The binder covered a stretch of β-sheet on Protein ApaG, together with a short helix and an acidic loop beside it. The sheet offered nonpolar patches and an exposed arginine, while the helix and loop presented carboxylates and glutamines.

The target sequence: MYSAMTRSINILVEPTYLEDQSEPDQDYYVWAYHVTIENKGPETVRLRARYWKITDATGHVHEVRGPGVVGEQPLLRPGEKFEYTSGTPLGAPSGIMFGNYEMETAEGEKFEVDIPAFSLDSPHAKRMLH

The starting antibody Fv: VH: QVQLVQSGAEVKKPGASVKVSCKASGYTFTNYRIHWVRQAPGQGLEWMGYIDPYKGKTKYAQNFQDRVTMTRDTSISTAYMELSRLRSDDTAVYYCARVDFERALRSLAYWGQGTTVTVSS VL: DIVMSQSPSSLSASVGDRVTITCKSSQSLLDEKAGLNLLAWYQQKPGKSPKLLIYWGSLRNSGVPDRFSGSGSGTDFTLTISSLQPEDFATYYCQQGSPVATFGQGTKLEIK

Backbone model:
């Protein structure tokens, strides 16, 4: 379990390796990640956009930008949370993933909330020197 | 705006080969496998295999293993499926498809428009 | 290989009806560590390519109306349309993807 807090918005991430969706003999490794976004602050905010950067152990990079998460732009009043599950493939048995969310207050102020960097580890990983 | 645009309809005789193209746009071509799925008239969907465009690795469904070849040209973001020794029961619509980054990575979120291949004497 | 069986093969219903379609797999599709089922549902309208509705057994793809829901686990899965609309006339397929994609034979839904 990985966590970060920005402006009282807490982001928790729990990655899980998906053995049944992975094909190590084809260099295809898949994780699910469960995200919890909790507004512990006094301001109502809306999630507007996401950014992800995924780097595998061989240095291959994938970046994603887009509106919302899973087709939604959730509104979070004080004390509310939003959860979703998403996934990512890698071409190597391990990697690192991180990113941010763009939030907007009721007054229209935009700010970024950090997504904690987390390891994508699998039972097929060897320690690699890079 | 992910798009997969396929080549046009083909009419072939038994014993010939067909090569269908799938041009990708709106994303980094080498980051996602391209799957091929066919559908005979009035029938369900049948998975044929995939290619990993980054490394060129392929996996084929067992019943196509000896007749199908999947390739790609990364310079033009295009995947190809070639089916040889065509039979009349190869008459079908052939689709290319791709998973989404953030969804179940074996669920096909993006599909080409389909290519009709007719095999008749 | 995993065999996917759908029922019924076809059905007719009226606008506003609740419709259920079932899918059975010959092997469990549950990843027990992740708690996720490797099962998808697609809608295909005549002359069109398939459209992903549901992934991981129960999660709705972006842009899919709330009336579509997936349920079930392991070997038994259900697609439910809670209030059928005229645009829901289509054939529906289930699919598993580990490691070889396998589709059910399809369920044709006709609107009265």
């Amino acid at each position: 379990m990985y966590s970060a807090m920005t402006r009282s918005i807490n982001i928790l991430v729990e990655p899980t390796y998906l053995e049944d969706q992975s094909e190590p003999d084809q260099d295809y490794y898949v994780w699910a990640y469960h995200v919890t976004i909790e507004n512990k602050g006094p301001e109502t905010v809306r999630l507007r956009a996401r950014y992800w950067k995924i780097t595998d152990a061989t240095g291959h990079v994938h970046e994603v930008r887009g509106p919302g998460v899973v087709g939604e732009q959730p509104l979070l009043r004080p004390g509310e949370k939003f959860e979703y599950t998403s996934g990512t493939p890698l071409g190597a048995p391990s990697g690192i993933m991180f990113g941010n969310y763009e939030m907007e207050t009721a007054e229209g102020e935009k700010f970024e909330v950090d997504i904690p960097a987390f390891s994508l580890d699998s039972p097929h990983a060897k320690r690699m020197l890079h | 705006q992910v798009q997969l645009v396929q080549s046009g309809a083909e009419v072939k005789k038994p014993g010939a080969s067909v090569k269908v193209s799938c041009k990708a746009s709106g994303y980094t071509f080498t980051n996602y496998r391209i799957h091929w799925v066919r559908q005979a008239p009035g029938q369900g969907l049948e998975w044929m295999g995939y290619i990993d465009p980054y490394k060129g690795k392929t996996k084929y469904a067992q019943n196509f293993q000896d007749r199908v070849t999947m390739t790609r040209d990364t310079s033009i973001s295009t995947a190809y499926m070639e089916l040889s020794r065509l039979r009349s029961d190869d008459t079908a619509v052939y689709y290319c498809a791709r998973v989404d980054f953030e969804r179940a990575l074996r669920s096909l979120a993006y599909w080409g428009q389909g290519t009709t291949v007719t095999v008749s004497s | 290989d995993i065999v996917m069986s759908q029922s019924p093969s076809s059905l007719s219903a009226s606008v506003g009806d609740r419709v259920t379609i079932t899918c059975k797999s010959s092997q469990s599709l549950l990843d027990e560590k992740a708690g996720l089922n490797l099962l998808a549902w697609y809608q295909q309208k005549p002359g069109k390519s398939p459209k992903l509705l549901i992934y991981w057994g129960s999660l709705r793809n972006s842009g899919v109306p709330d009336r579509f829901s997936g349920s079930g686990s392991g070997t038994d899965f259900t697609l439910t349309i809670s209030s059928l609309q005229p645009e829901d006339f289509a054939t529906y397929y289930c699919q598993q993807g580990s490691p070889v994609a396998t589709f059910g034979q399809g369920t044709k839904l006709e609107i009265k």

All structures and binding effects here were computed, and nothing was measured. Numbering is sequential along each chain. Binder residues are marked heavy or light, and unmarked residues belong to the target.

Step 1. Due to heavy Y32Q+E102D with light A34Y+L38I, the predicted interaction was severely undermined. Heavy E102, in CDR-H3, had paired with R50 and hydrogen-bonded to W52. The shorter aspartate kept those bonds but lost the backbone bond to G87, and heavy Q32 gave up the tyrosine's hydrogen bond to H62. Light Y34 reached more of the sheet and light I38 stayed against Q21, so the heavy swaps seemed the likelier cause.

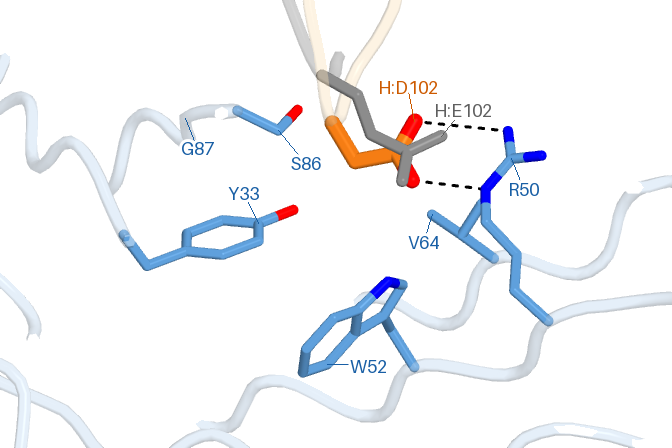
Heavy E102D beside target R50, W52, S86 and G87, with the old side chain gray, the new one orange and target residues blue. Each close-up shows one of several predicted models, with close polar atoms joined by dashes; some don't hold up in repeat predictions, and the text doesn't count them.

Step 2. For heavy R33V+E102N with light A34M, the computed verdict was a greatly impaired binder. Heavy R33 had formed a salt bridge with E23, heavy E102 another with R50, and light A34 had rested on T16. Removing both charges plausibly cost the binder its anchors, but the variant could not be placed reliably, so its new contacts were unknown.

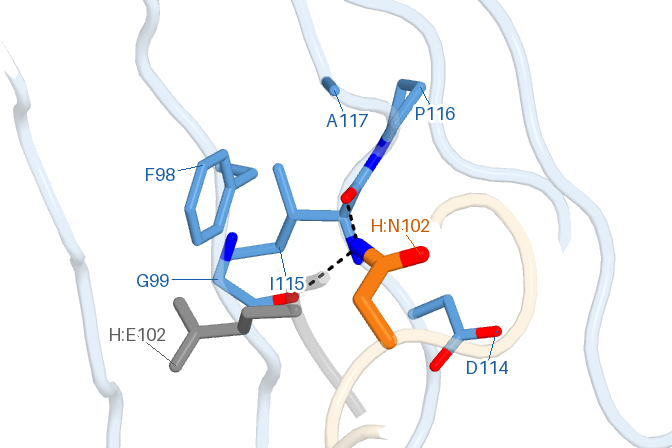
Heavy E102N, with the old binder laid onto the new pose, near target F98, G99 and D114 to A117.

Step 3. Next came heavy N31L with light S62F, which worsened predicted binding. Heavy N31, in CDR-H1, had hydrogen-bonded to H60 and H62, whereas leucine, having no polar group, only lay against H62. Light F62 made fuller contact with G71. Elsewhere, the salt bridge from heavy K59 to E23 disappeared, and the polar losses may have outweighed the added packing.

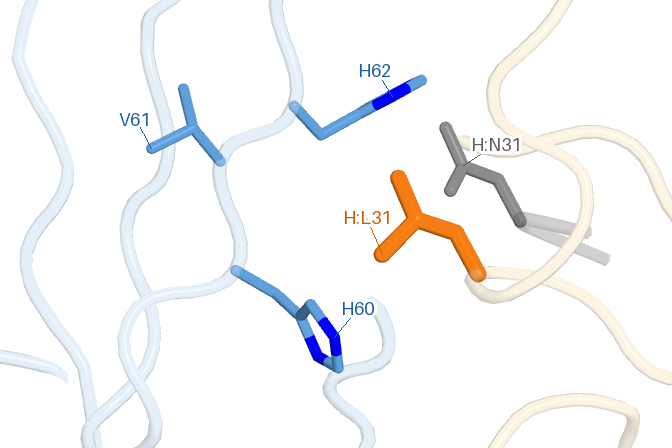
Heavy N31L beside target H60, V61 and H62.

Step 4. Next to the parent sequence, still the starting design, heavy R106N with light K33T+A34H+S98Q was predicted to bind about equally well. Heavy N106 lost the arginine's salt bridge with E23 but hydrogen-bonded to Q21 and Y28. Light T33 and light H34 settled on T16, and light Q98 bonded to Q21 in place of the D20 backbone. The pose shifted, and gains and losses apparently cancelled. The swaps were not kept.

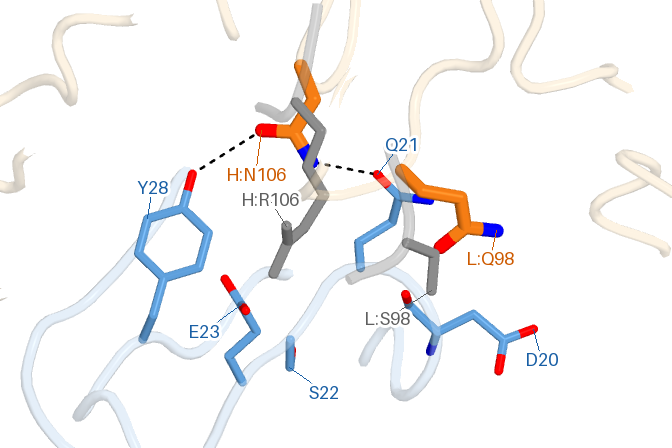
Heavy R106N and light S98Q among target D20, Q21, E23 and Y28.

Step 5. Modelled binding strength for heavy D100N with light P99S seemed slightly lower than for the parent sequence. Heavy position 100 made no lasting contact with either side chain. Light P99 had leaned on E23, which serine did not, and neighbouring light S98 lost its bond to the D20 backbone. A looser CDR-L3 was one possible explanation.

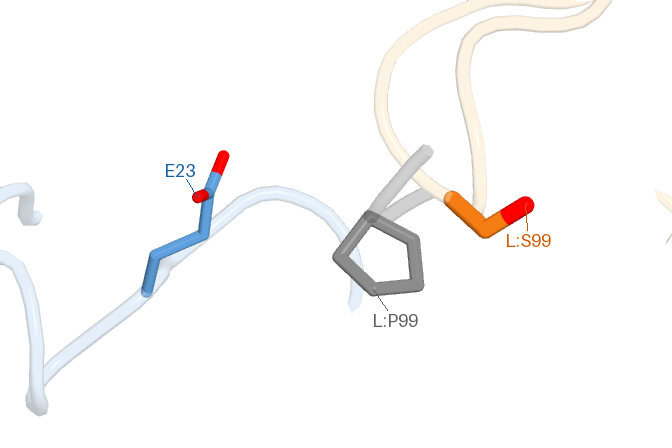
Light P99S beside target E23.

Step 6. With heavy N31Q+L105F, the predicted interaction was essentially undisturbed, and the parent sequence stood. Heavy Q31 remained a polar partner for H62 and also bonded to the V61 backbone. Heavy L105 had sat on V30, T88 and P89, and phenylalanine spread further, onto L18, Q21 and G87, while heavy F101 lost touch with P89. Covering more surface brought no evident net benefit.

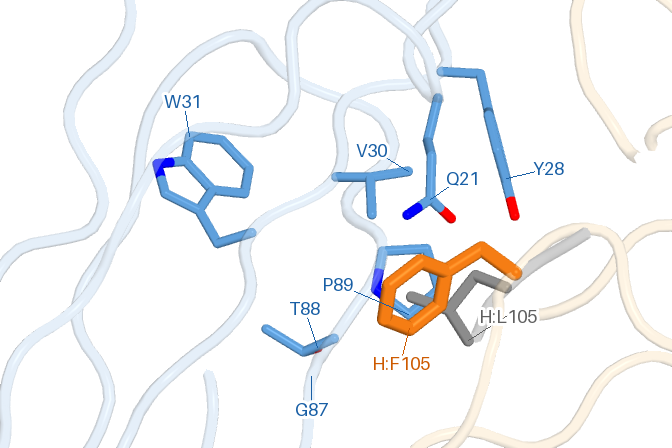
Heavy L105F among target Q21, Y28, V30, T88 and P89.

Step 7. For heavy K57H with light D31K+L38N, the modelled verdict was an impaired binder. Light K31 turned a like-charge approach to D20 into a salt bridge, and light N38 added a hydrogen bond to Q21. However, heavy H57 traded the lysine's salt bridge with D27 for a bond to the Q26 backbone, and heavy L105 lost its hold on Y28 and V30. Those losses may have mattered more.

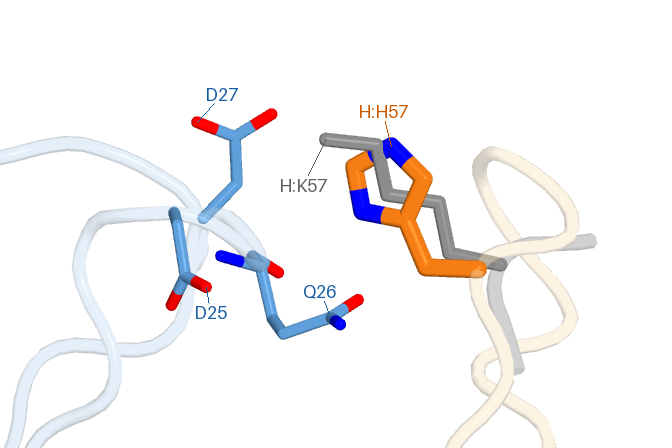
Heavy K57H beside target D25, Q26 and D27.

Step 8. Then came heavy F101P+L105I, which improved predicted binding and became the parent sequence. Heavy F101 had spanned a broad patch including I54, V64 and M97. Proline touched P89 and made a backbone-to-backbone hydrogen bond with G87, while heavy I105 kept only V30. Shrinking contacts did not explain the gain. Proline and β-branched isoleucine both restrict the backbone, so they may have steadied CDR-H3 in a suitable shape.

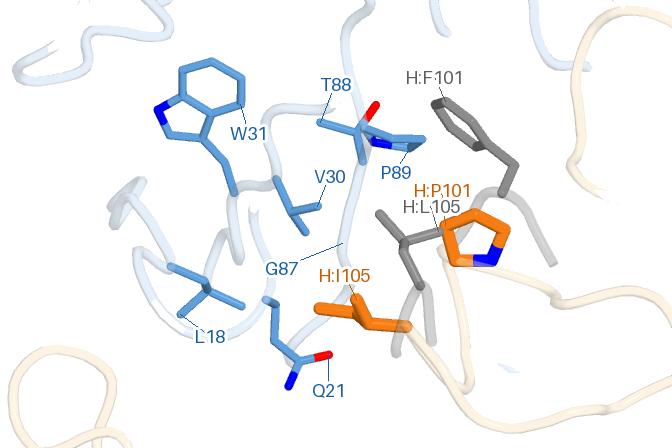
Heavy F101P+L105I near target V30, G87, T88 and P89.

Step 9. Compared with the new parent sequence, heavy R33W+K57Y was predicted to bind worse. Heavy W33 still lay against Y28 but could not replace the arginine's salt bridge with E23. Heavy Y57 offered D27 a neutral hydrogen bond where lysine had offered a charge. New hydrogen bonds elsewhere in CDR-H2 did not compensate, suggesting that this acidic loop preferred cations to aromatic rings.

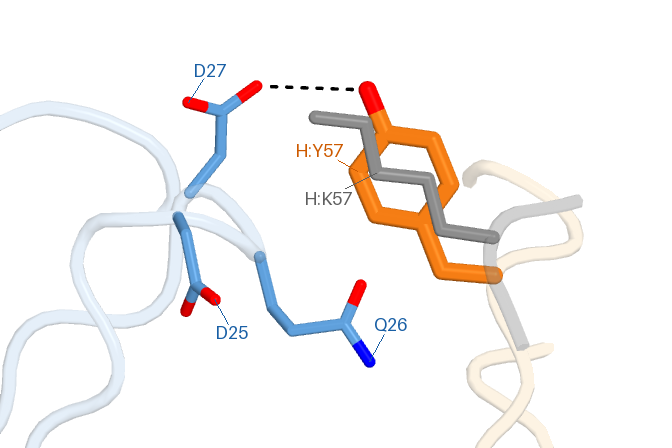
Heavy K57Y beside target D25, Q26 and D27.

Step 10. Computed binding strength for heavy R103Q with light D31N seemed level with the parent sequence, which was retained. Heavy Q103 rested on V70 as arginine had. Light N31 replaced a carboxylate close to D20 with an amide that hydrogen-bonded to it. That looked chemically favourable, but the pair produced no clear gain.

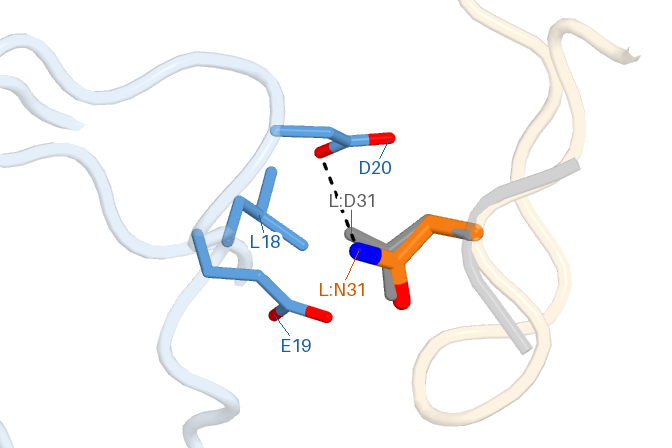
Light D31N beside target L18, E19 and D20.

Step 11. Due to light L38Y+S98Y+P99S, the predicted interaction was slightly reinforced, and the swaps were carried forward. Light S98 had bonded to the D20 backbone, whereas tyrosine both hydrogen-bonded to D20 and packed against it. Light Y38 covered Q21 as leucine had, and light S99 made no stable contact, though proline had by now only grazed E23. Light Y98 was a plausible contributor, but was never tested alone.

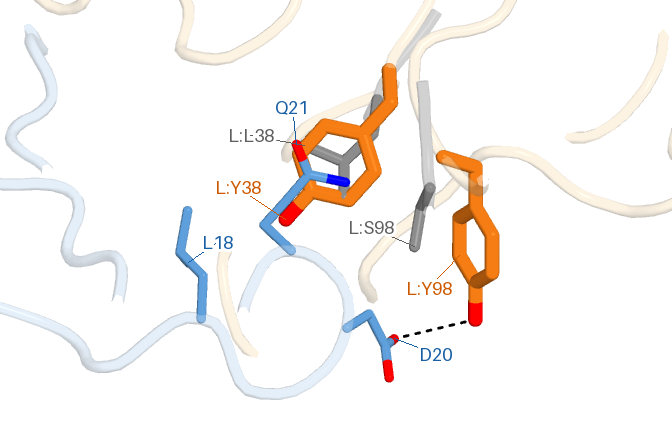
Light S98Y+L38Y near target L18, D20 and Q21.

Step 12. For heavy N31I+R33D+Y50N, the computed verdict was a weaker binder than the parent sequence. Heavy I31 preserved the contact with H62, but heavy D33 and heavy N50 both disengaged, removing a salt bridge and a hydrogen bond to E23. Heavy K59 picked up E23, while heavy K57 lost its bridge to D27. An aspartate probably suited this negative surface poorly.

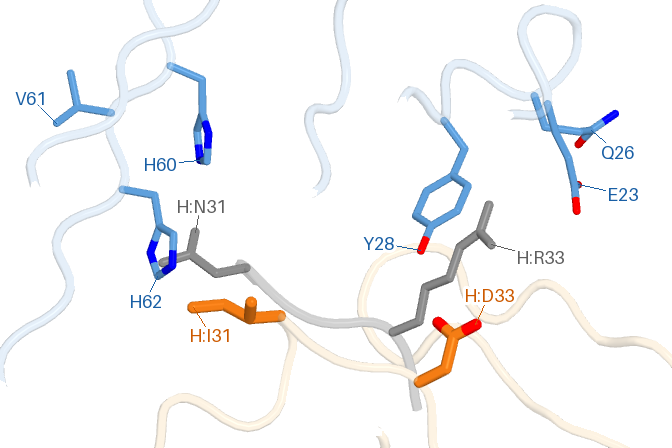
Heavy N31I+R33D near target E23, Y28, H60 and H62.

Step 13. Heavy R103E with light Y38F followed, leaving predicted binding about where it was. Heavy R103 had only rested on V70, whereas glutamate paired with R50 and bonded to the V70 backbone. Light F38 still covered Q21 without the hydroxyl. Heavy R33 lost its salt bridge with E23, perhaps offsetting the new one, and the parent sequence stayed.

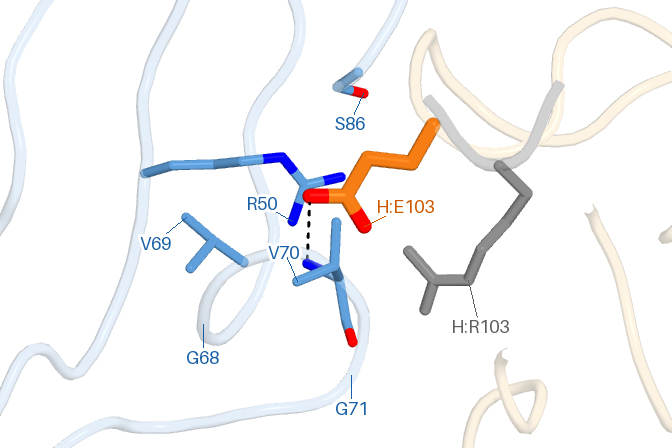
Heavy R103E beside target R50, V69 and V70.

Step 14. Next to the parent sequence, heavy K57P with light L36N+Y98Q was predicted to bind far worse. Heavy P57 lost the salt bridge with D27 and only brushed Q26. Polar light N36 gave up the leucine's packing on L18, and light Q98 lost the tyrosine's hold on D20. Separate parts of the interface thinned together, so no single swap could be blamed.

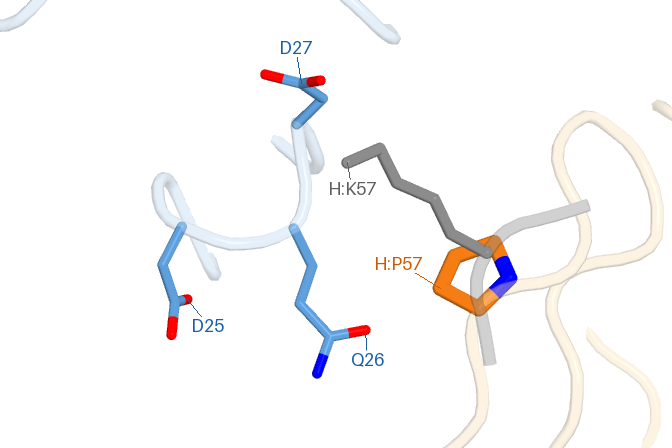
Heavy K57P beside target D25, Q26 and D27.

Step 15. Modelled binding strength for heavy R103E with light D31N+Y38F+G57A seemed slightly higher than for the parent sequence, and the swaps were kept. Heavy E103 again engaged R50 and the V70 backbone, and light F38 stayed on Q21. Light N31 removed the negative charge near D20 and bonded to Q21, while light A57, like glycine, made no lasting contact. Comparison with step 13 pointed to light D31N+G57A for the small gain, without separating the two.

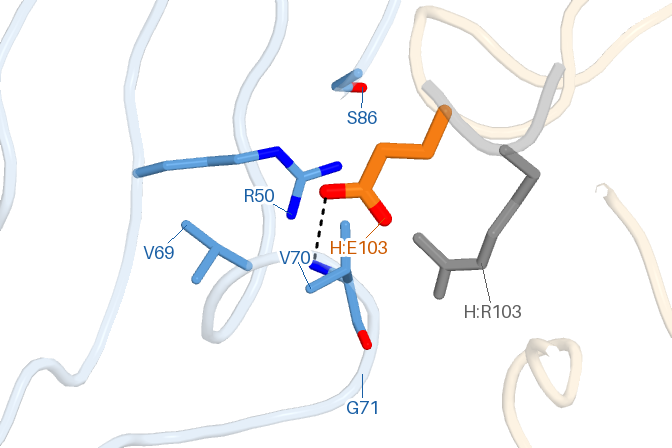
Heavy R103E among target R50, V69, V70, G71 and S86.

That variant was the best overall, with predicted binding far better than at the start. It carried heavy F101P+R103E+L105I and light D31N+L38F+G57A+S98Y+P99S, and its interface was modelled with confidence.

The final sequence: VH: QVQLVQSGAEVKKPGASVKVSCKASGYTFTNYRIHWVRQAPGQGLEWMGYIDPYKGKTKYAQNFQDRVTMTRDTSISTAYMELSRLRSDDTAVYYCARVDPEEAIRSLAYWGQGTTVTVSS VL: DIVMSQSPSSLSASVGDRVTITCKSSQSLLNEKAGLNFLAWYQQKPGKSPKLLIYWASLRNSGVPDRFSGSGSGTDFTLTISSLQPEDFATYYCQQGYSVATFGQGTKLEIK

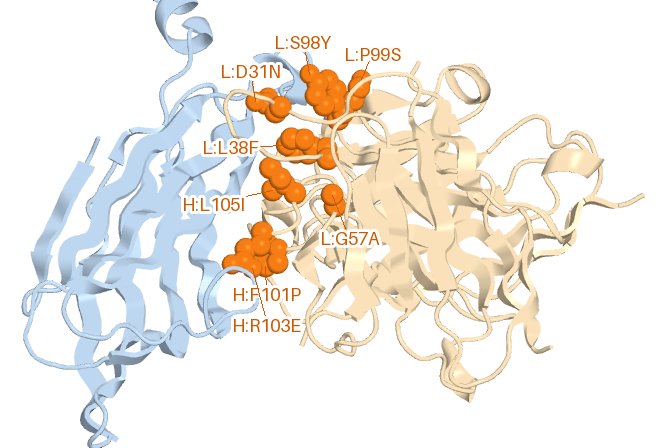
The whole final complex, with the target pale blue, the binder pale orange and side chains that differ from the start as orange spheres.

Although swaps always came in groups, the predictions favored a binder matched to the target's charges. Toward the loop holding E23 and D27, that meant arginine at heavy 33 and lysine at heavy 57, alongside heavy K55, heavy K59 and the hydroxyl of heavy Y50. Toward R50 and W52, it meant glutamate at heavy 102, with another accommodated at heavy 103.

On the sheet, the predictions favored compact, restrictive residues, proline at heavy 101 together with isoleucine at heavy 105, and a polar amide at heavy 31 near H60 and H62. Around L18, D20 and Q21, they favored leucine at light 36, tyrosine at light 98, an aromatic ring at light 38 and possibly a neutral amide at light 31. The changes to avoid were removing the positive charge at heavy 33 or heavy 57, shortening or neutralizing heavy E102, and making heavy 31 nonpolar, since every variant containing one of them was predicted to bind worse.